# An antibody Fv against a Mut7-C RNAse domain-containing protein

The target is a Mut7-C RNAse domain-containing protein from Bacteria candidate phyla: MRFIADGMLGGLGRVLRMLGIDCSHFSGPAVQLLLIAKRENRIILTRNTRLKGRKGVIFISSQRIIDQLKELNQNCDIKKLIRPLTRCLICNVEIVPIDKEAVKERIPYYTYLHFDEFYTCPSCHRIYWNGSHRKGMEERVQSYLDALT

The starting Fv, numbered sequentially along each chain: VH: EVQLQESGPSLVKPSQTLSLTCSVTGDSIKNKFWSWIRKFPGNKLEYMGYIRSFGYATYHPSLKSRISITRDTSKNQYYLQLNSVTTEDTATYYCASKGVSVWGAGTTVTVSS VL: DIVLTQSPATLSVTPGDSVSLSCRASQSISKNLHWYQQKSHESPRLLIKYASHLMSGIPSRFSGSGSGTDFTLSINSVETEDFGMYFCQQNGRLPFTFGGGTKLEIK

Predicted complex (target, then binder):
Amino acid sequence: MRFIADGMLGGLGRVLRMLGIDCSHFSGPAVQLLLIAKRENRIILTRNTRLKGRKGVIFISSQRIIDQLKELNQNCDIKKLIRPLTRCLICNVEIVPIDKEAVKERIPYYTYLHFDEFYTCPSCHRIYWNGSHRKGMEERVQSYLDALT
Amino acid sequence: EVQLQESGPSLVKPSQTLSLTCSVTGDSIKNKFWSWIRKFPGNKLEYMGYIRSFGYATYHPSLKSRISITRDTSKNQYYLQLNSVTTEDTATYYCASKGVSVWGAGTTVTVSS
Amino acid sequence: DIVLTQSPATLSVTPGDSVSLSCRASQSISKNLHWYQQKSHESPRLLIKYASHLMSGIPSRFSGSGSGTDFTLSINSVETEDFGMYFCQQNGRLPFTFGGGTKLEIK
């Protein structure tokens, strides 16, 4: 089950990617959004009332991210899709393992000394490790998980 | 230094579940990724999937409906479960660490009635 | 899926010969290509990581080159211990895939 968020739901899209859920983003005309979603077999997430009730569209009325997640989960069970911190936040692709020595010159020396598990985005080549996210990211992910029980 | 050893049945009947264990010594499995790979008759290798820190697994798309990779960090073991096997699942199964490039000895599993 | 095509399938040589084994990827994988050796009744052994990085403990007669789609494993002056199967493997895109292998055998 894969999603595409419109320009009104960019924040939700990013949070879904933090949770490891495949959610692309498209900020443009609705007709093109519909074409992309059909071509890629994606469920549209939108606040656009003109798309409400269409097949393959989930209308999200809530404004706060936690409430948007609850609303989405009521429409489809997203909990079984959750694999936190396994997906590139930018490119929406699964990150792949990469050897520590292959990335030594691209990470802080402290990170090289203290971490052994590294991943890269195959599209943008950004490097990920435990602690590569913003401060409090693990707590934020846990709060999202708690909200869905 | 790091050693991996597969264990499990050598014979499984069609439609049953294949279950294998990889025992790891010389390193902790907790903060690294660990793989299952199989080699078919005729020397064709398939990368079945891996498990990473926090217990999340990634699977080959062709196996995704019937494969499960799990771990037990207290035993320093990780596991392969392959449901609904057929004779086409006859292979030598390896556990492996890609980060340290170490493979287990391999275990041959035959699927036959 | 990225298809890795290895050629030749079998390479028959005399000890002392120098050889090259080819691995061709169906799409660019940059340098995300690794070479393994597997002798009879043994586990695979990593020879070369990331196209050209020779692993510690592997003889200097082994070398790797290439980037993108075309990769080569070279063995200068094959020794009797070098006979066996050689596989390439890519980790640039999921799913990770292996080549079909090249058997290096004594002529």
């Amino acid at each position: 089950m894969r999603f595409i968020a419109d320009g009104m739901l960019g924040g939700l899209g990013r949070v879904l990617r933090m949770l490891g859920i495949d959610c692309s983003h498209f900020s443009g005309p609705a007709v093109q959004l519909l074409l992309i979603a059909k071509r890629e077999n994606r469920i549209i997430l939108t606040r656009n009332t003109r798309l409400k009730g269409r097949k393959g569209v989930i209308f999200i009325s809530s404004q706060r991210i936690i409430d948007q997640l609850k609303e989405l989960n009521q429409n489809c069970d997203i909990k079984k899709l959750i694999r936190p911190l396994t997906r590139c936040l930018i490119c929406n692709v699964e990150i792949v393992p990469i050897d520590k020595e292959a990335v030594k010159e691209r990470i802080p020396y402290y990170t090289y000394l203290h971490f052994d598990e590294f991943y890269t985005c195959p599209s943008c080549h950004r490097i990920y490790w435990n602690g590569s996210h913003r401060k409090g990211m693990e707590e934020r992910v846990q709060s999202y998980l708690d909200a869905l029980t | 230094e790091v050693q991996l050893q597969e264990s499990g049945p050598s014979l499984v009947k069609p439609s049953q579940t294949l279950s294998l264990t990889c025992s790891v010594t010389g390193d902790s499995i907790k903060n690294k990724f660990w793989s299952w790979i199989r080699k078919f008759p005729g020397n064709k290798l398939e990368y079945m999937g891996y498990i990473r820190s926090f217990g999340y697994a990634t699977y080959h798309p062709s196996l995704k409906s019937r494969i499960s990779i799990t771990r037990d960090t207290s035993k320093n073991q990780y596991y392969l479960q392959l449901n609904s096997v057929t004779t086409e699942d006859t292979a030598t199964y390896y556990c492996a660490s890609k980060g340290v490039s170490v493979w287990g000895a391999g275990t041959t599993v035959t699927v036959s009635s | 899926d990225i298809v890795l095509t290895q050629s030749p399938a079998t390479l028959s040589v005399t000890p002392g010969d120098s050889v090259s084994l080819s691995c061709r990827a169906s799409q660019s994988i940059s340098k995300n290509l690794h070479w393994y050796q597997q002798k009879s009744h043994e586990s695979p052994r990593l020879l070369i990581k990331y196209a050209s990085h020779l692993m510690s403990g592997i003889p200097s007669r082994f070398s790797g080159s290439g980037s993108g789609t075309d990769f080569t494993l070279s063995i200068n002056s094959v020794e009797t211990e070098d006979f066996g199967m050689y596989f390439c493997q890519q980790n640039g895109r999921l799913p990770f895939t292996f080549g079909g292998g090249t058997k290096l055998e004594i002529k």

All structures and outcomes here are computed predictions, and no binding has been measured.

## CDR-H2 and its light-chain neighbors

What happens with leucine in place of VH Arg52 and lysine in place of VH Ser53, both in CDR-H2?

The pair is predicted to weaken binding greatly, and no reliable pose emerges. In the reference, the best design so far, Arg52 forms a salt bridge with target Glu117, hydrogen-bonds to Tyr119 and lies against Thr86. Ser53 also hydrogen-bonds to Glu117. Leucine's side chain cannot make polar bonds, and lysine may be too long for serine's space.

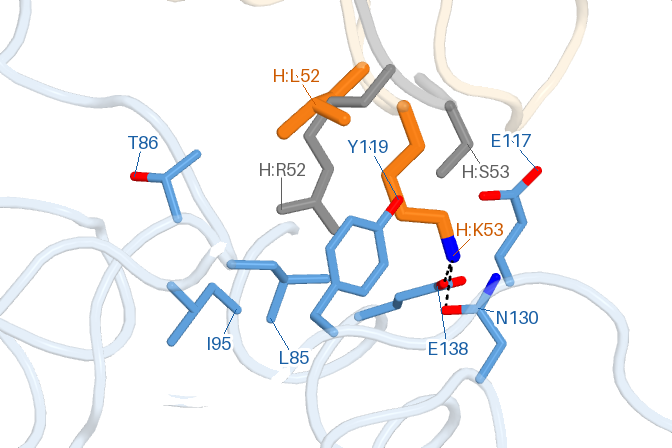
VH Arg52 to leucine and Ser53 to lysine near target Glu117 and Tyr119, with old side chains gray, new ones orange and target residues blue. Here and below, any dashes link polar atoms that lie close in one sampled model; only those that persist from model to model count as bonds in the text.

How about tyrosine in place of VH Thr58 and threonine in place of VL His53?

The score is about level, and the reference stays. Thr58, in CDR-H2, hydrogen-bonds to target Arg83 and Glu94, whereas tyrosine only rests against Glu94, so those bonds seem dispensable. VL position 53, in CDR-L2, makes no lasting target contact either way.

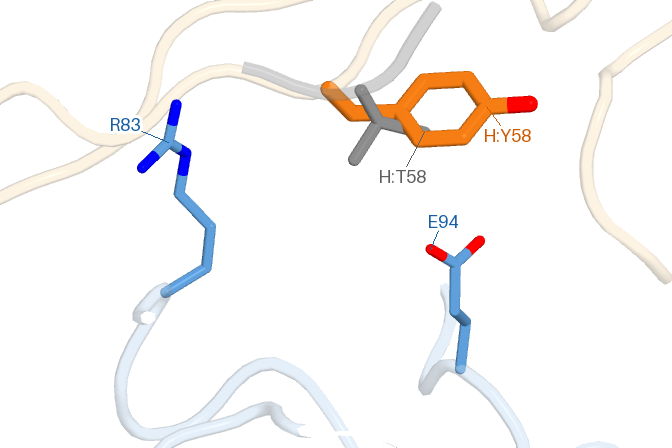
VH Thr58 to tyrosine, beside target Arg83 and Glu94.

What if leucine in place of VH Arg52 comes with arginine in place of VL Tyr50?

This is a large predicted loss, with no dependable pose. Besides Arg52's polar bonds, it removes a CDR-L2 ring that lies against target Asp99 and Ala102 and hydrogen-bonds to the Asp99 backbone. Offering that aspartate a positive charge does not rescue the variant.

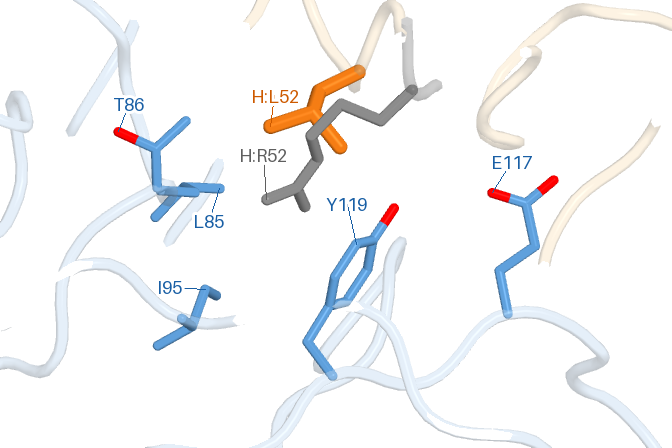
VH Arg52 to leucine, near target Thr86, Glu117 and Tyr119.

What comes of valine in place of VH Tyr50, methionine in place of VL Tyr50 and valine in place of VL Phe96?

The variant is far inferior by the score and cannot be placed with confidence. In the reference, VH Tyr50 of CDR-H2 and VL Phe96 of CDR-L3 both meet target Pro97, and Phe96 also touches Val96. Aromatic faces suit proline, and removing three rings at once probably strips away too much surface.

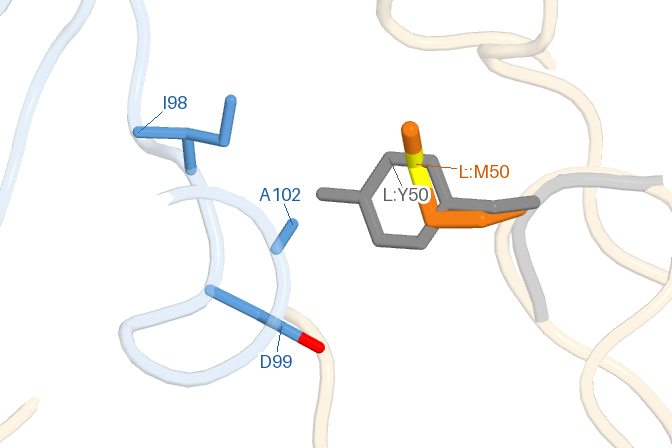
VL Tyr50 to methionine, overlaid on the reference pose near target Ile98, Asp99 and Ala102.

And serine in place of VH Tyr50, with isoleucine in place of VH Tyr56?

Predicted binding weakens sharply, leaving no trustworthy pose. These CDR-H2 tyrosines cover separate patches, Tyr50 at target Pro97 and Tyr56 at Arg83 and Pro84. The replacements lack their flat faces, though either change could be responsible.

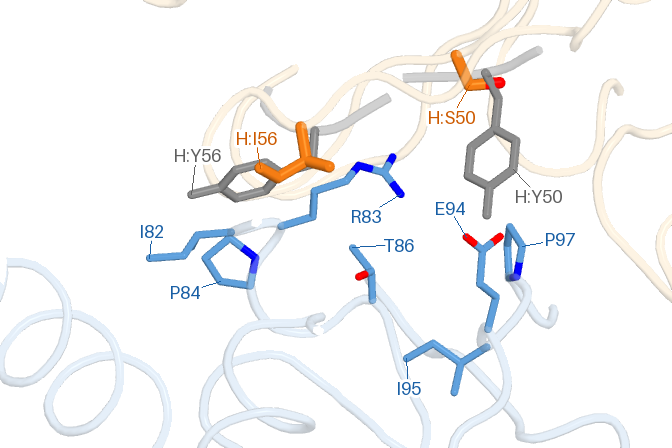
VH Tyr50 to serine and Tyr56 to isoleucine, near target Arg83, Pro84 and Pro97.

## The middle of CDR-H2 and the contacts around target Asp99

What does glutamine in place of VH Arg52 do alongside leucine in place of VH Phe54?

It is a predicted gain, and this variant becomes the reference. Gln52 gives up arginine's bonds to target Glu117 and Tyr119 and hydrogen-bonds to the Pro84 backbone. Where Phe54 touched Asn130, Leu54 nestles against Pro84, Leu85, Met137 and Glu138, a largely nonpolar patch suited to leucine. VH Tyr56 also reaches Ile82, while VH Thr58 loses its bond to Glu94.

Neither change can claim the credit alone, but the salt bridge is evidently not essential. Leucine at position 52 may have fared poorly because its side chain offers no hydrogen bond.

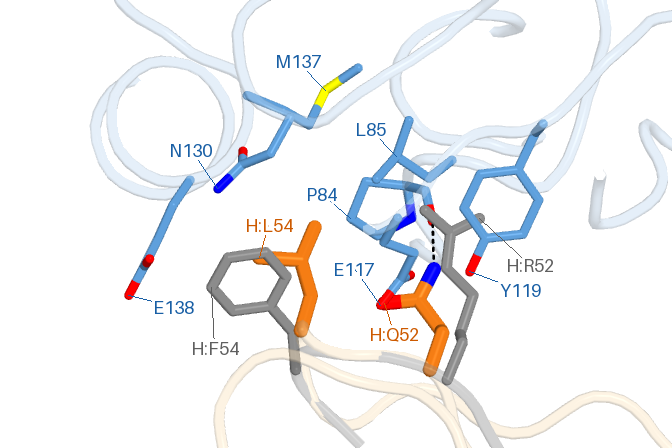
VH Arg52 to glutamine and Phe54 to leucine, among target Pro84, Leu85, Glu117 and Met137.

How does the design respond to asparagine in place of VH Tyr50, phenylalanine in place of VH Leu54 and glutamine in place of VL Tyr50?

It is much inferior by the score, without a credible pose. Amides replace the rings that met target Pro97 and Asp99, and Leu54's fit against Leu85 is given up. The starting design held a pose with Phe54, so the missing tyrosines are the likelier cause.

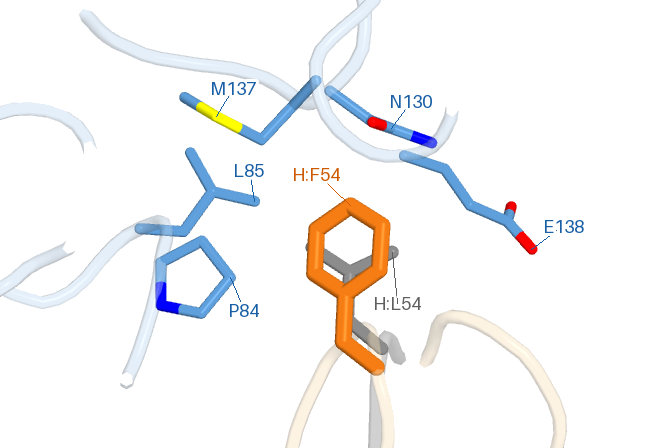
VH Leu54 to phenylalanine, overlaid on the reference pose near target Pro84, Leu85 and Met137.

What about glycine in place of VL Tyr50, threonine in place of VL Arg93 and proline in place of VL Leu94?

A large predicted loss follows, and the pose is uncertain. In CDR-L3, Arg93 only grazes target Val96 and Pro122, but Leu94 sits against Glu94 and Val96. Proline may distort that loop, while glycine leaves no side chain to cover Asp99.

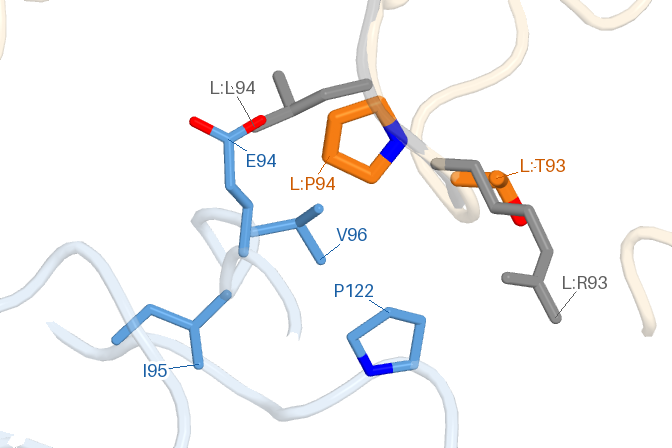
VL Arg93 to threonine and Leu94 to proline, overlaid on the reference pose near target Glu94, Val96 and Pro122.

Where do proline in place of VH Leu54 and histidine in place of VH Tyr56 lead?

They are predicted to weaken binding severely. Pro54 keeps none of leucine's contacts, and His56 retains target Arg83 and Pro84 but loses Ile82. VH Gln52 switches from the Pro84 backbone to Tyr119. Contacts shift elsewhere too, but vacating the patch around Leu85 is a plausible cost.

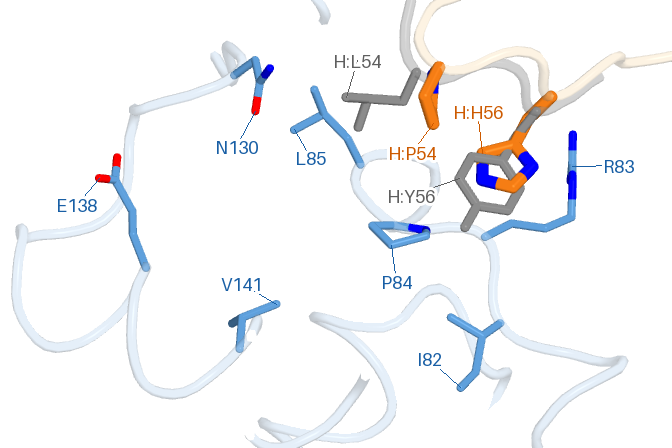
VH Leu54 to proline and Tyr56 to histidine, near target Ile82, Pro84 and Leu85.

What is the effect of glycine in place of VH Asn31, glutamine in place of VH Tyr56 and asparagine in place of VL Tyr50?

The variant is inferior by the score. Position 31, in CDR-H1, merely brushes target Glu117 before and after. Gln56 trades Ile82 for Thr86, and VL Asn50 hydrogen-bonds to Asp99 without tyrosine's packing there or on Ala102. VL Leu94 also leaves Glu94. Polar contacts seem an incomplete substitute for the rings.

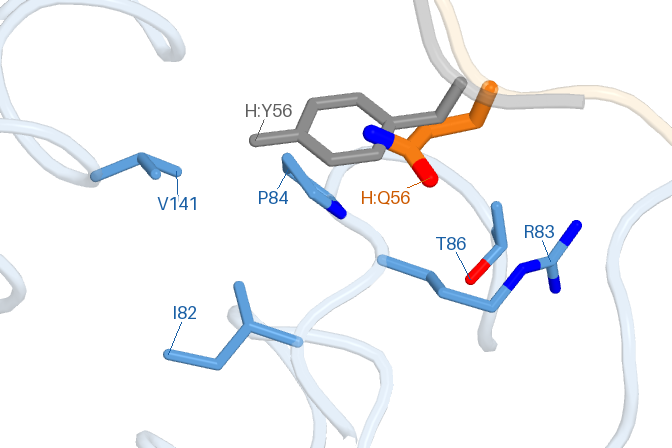
VH Tyr56 to glutamine, beside target Ile82, Arg83, Pro84 and Thr86.

How do isoleucine in place of VH Ala57 and phenylalanine in place of VL Tyr50 fare?

They bring a predicted loss, and the pose shifts. Position 57, in CDR-H2, keeps its backbone hydrogen bond to target Arg83. VL Phe50 lies along Pro97, Ile98 and Asp99 but lacks the bond to the Asp99 backbone. Despite new contacts elsewhere, VH Phe33 and VH Tyr50 both leave Pro97. The tyrosine hydroxyl may help align the Fv, although the bulkier Ile57 could also cause the shift.

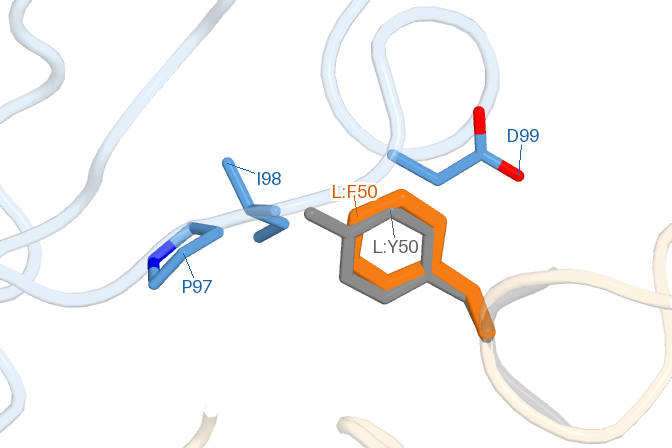
VL Tyr50 to phenylalanine near target Pro97, Ile98 and Asp99, with the old binder overlaid on the new pose.

What follows from lysine in place of VH Ser53 and tyrosine in place of VL Lys49?

Predicted binding falls steeply, and no convincing pose remains. The variant replaces Ser53's compact hydrogen bonding to target Glu117 and removes the salt bridge from framework Lys49 to Asp99. Both variants with VH Lys53 fare badly, hinting that fit matters more than opposite charge here.

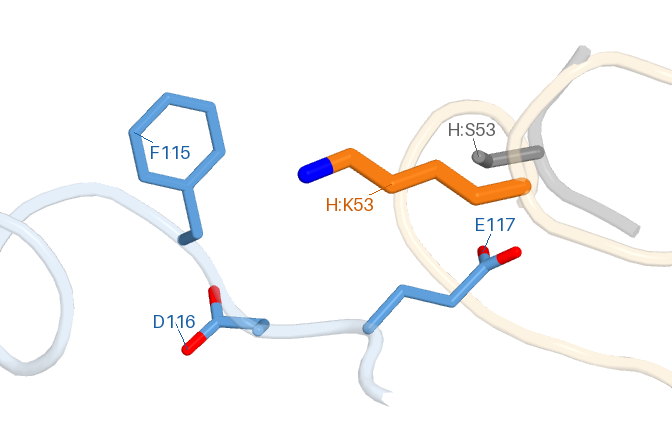
VH Ser53 to lysine, overlaid on the reference pose near target Asp116 and Glu117.

## The loops around target Pro97 and Pro84

What happens with leucine in place of VH Phe33 and valine in place of VH Gly99?

The pair is predicted to strengthen binding and is carried forward as the reference. Leu33, in CDR-H1, keeps the contact with target Pro97 and adds Tyr119. In CDR-H3, glycine scarcely reached Asp99, whereas Val99 presses on Pro97. Fuller nonpolar packing may outweigh the loss of VH Lys98's hydrogen bond to the Asp116 backbone.

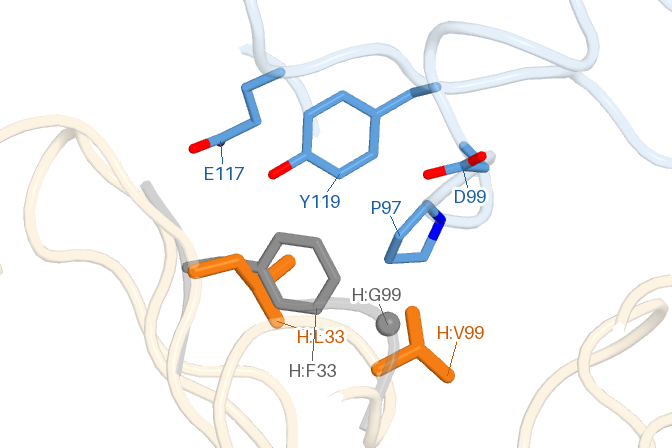
VH Phe33 to leucine and Gly99 to valine, around target Pro97, Asp99 and Tyr119.

And phenylalanine in place of VH Tyr56, with proline in place of VH Val99?

The prediction is essentially unchanged, so the reference stands. Phe56 loses target Ile82 but still covers Arg83 and Pro84, and VH Pro99 keeps valine's contact with Pro97. VH Leu54 adds Asn130. At position 56, the six-membered ring appears to matter more than its hydroxyl.

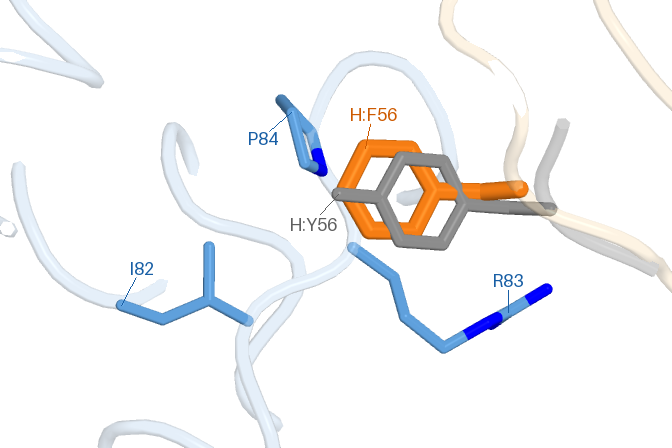
VH Tyr56 to phenylalanine, beside target Ile82, Arg83 and Pro84.

What comes of alanine in place of VL Asn32, glutamine in place of VL Asn91 and leucine in place of VL Phe96?

This variant is superior by the score and becomes the reference. Position 32, in CDR-L1, has no stable target contact either way. In CDR-L3, Asn91 only skimmed target Val96 and Pro97, while the longer Gln91 hydrogen-bonds to the Pro97 backbone. Leu96 retains just a light touch on Val96, perhaps making room for glutamine. VL Tyr50 gains Ile98 and VL Arg93 settles on Pro122, while VH Val99 leaves Pro97. The three changes' contributions cannot be separated.

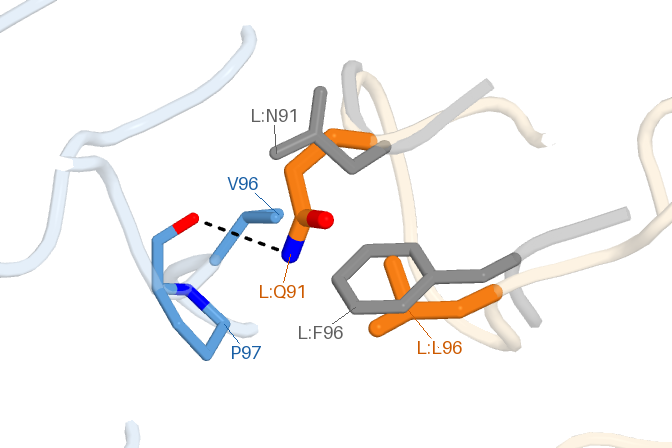
VL Asn91 to glutamine and Phe96 to leucine, beside target Val96 and Pro97.

## What the target wants

The best design overall carries VH Leu33, Gln52, Leu54 and Val99 with VL Ala32, Gln91 and Leu96. It is far superior to the start by the score, with a confidently predicted interface.

Its sequence is: VH: EVQLQESGPSLVKPSQTLSLTCSVTGDSIKNKLWSWIRKFPGNKLEYMGYIQSLGYATYHPSLKSRISITRDTSKNQYYLQLNSVTTEDTATYYCASKVVSVWGAGTTVTVSS VL: DIVLTQSPATLSVTPGDSVSLSCRASQSISKALHWYQQKSHESPRLLIKYASHLMSGIPSRFSGSGSGTDFTLSINSVETEDFGMYFCQQQGRLPLTFGGGTKLEIK

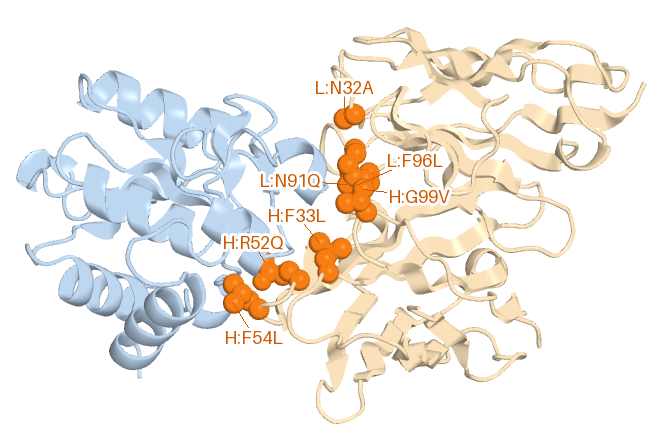
The final complex, with the target pale blue, the binder pale orange and side chains that differ from the start as orange spheres.

Around target Pro97, the predictions favor nonpolar cover from VH Leu33 and Tyr50, plus a backbone hydrogen bond from VL Gln91. VL Leu94 covers nearby Val96. At target Asp99, they favor VL Tyr50's ring and hydroxyl, a positive charge at VL 49 and packing from VH Val99.

Along target Ile82 to Leu85, they favor a hydrogen-bonding glutamine at VH 52, leucine at VH 54 and tyrosine or phenylalanine at VH 56. Target Glu117 appears best served by a small, polar serine at VH 53.

The predictions argue against replacing either Tyr50, and against leucine at VH 52, lysine at VH 53 and proline at VH 54 or VL 94. Each of these changes came with others, so the cautions are inferences from combinations.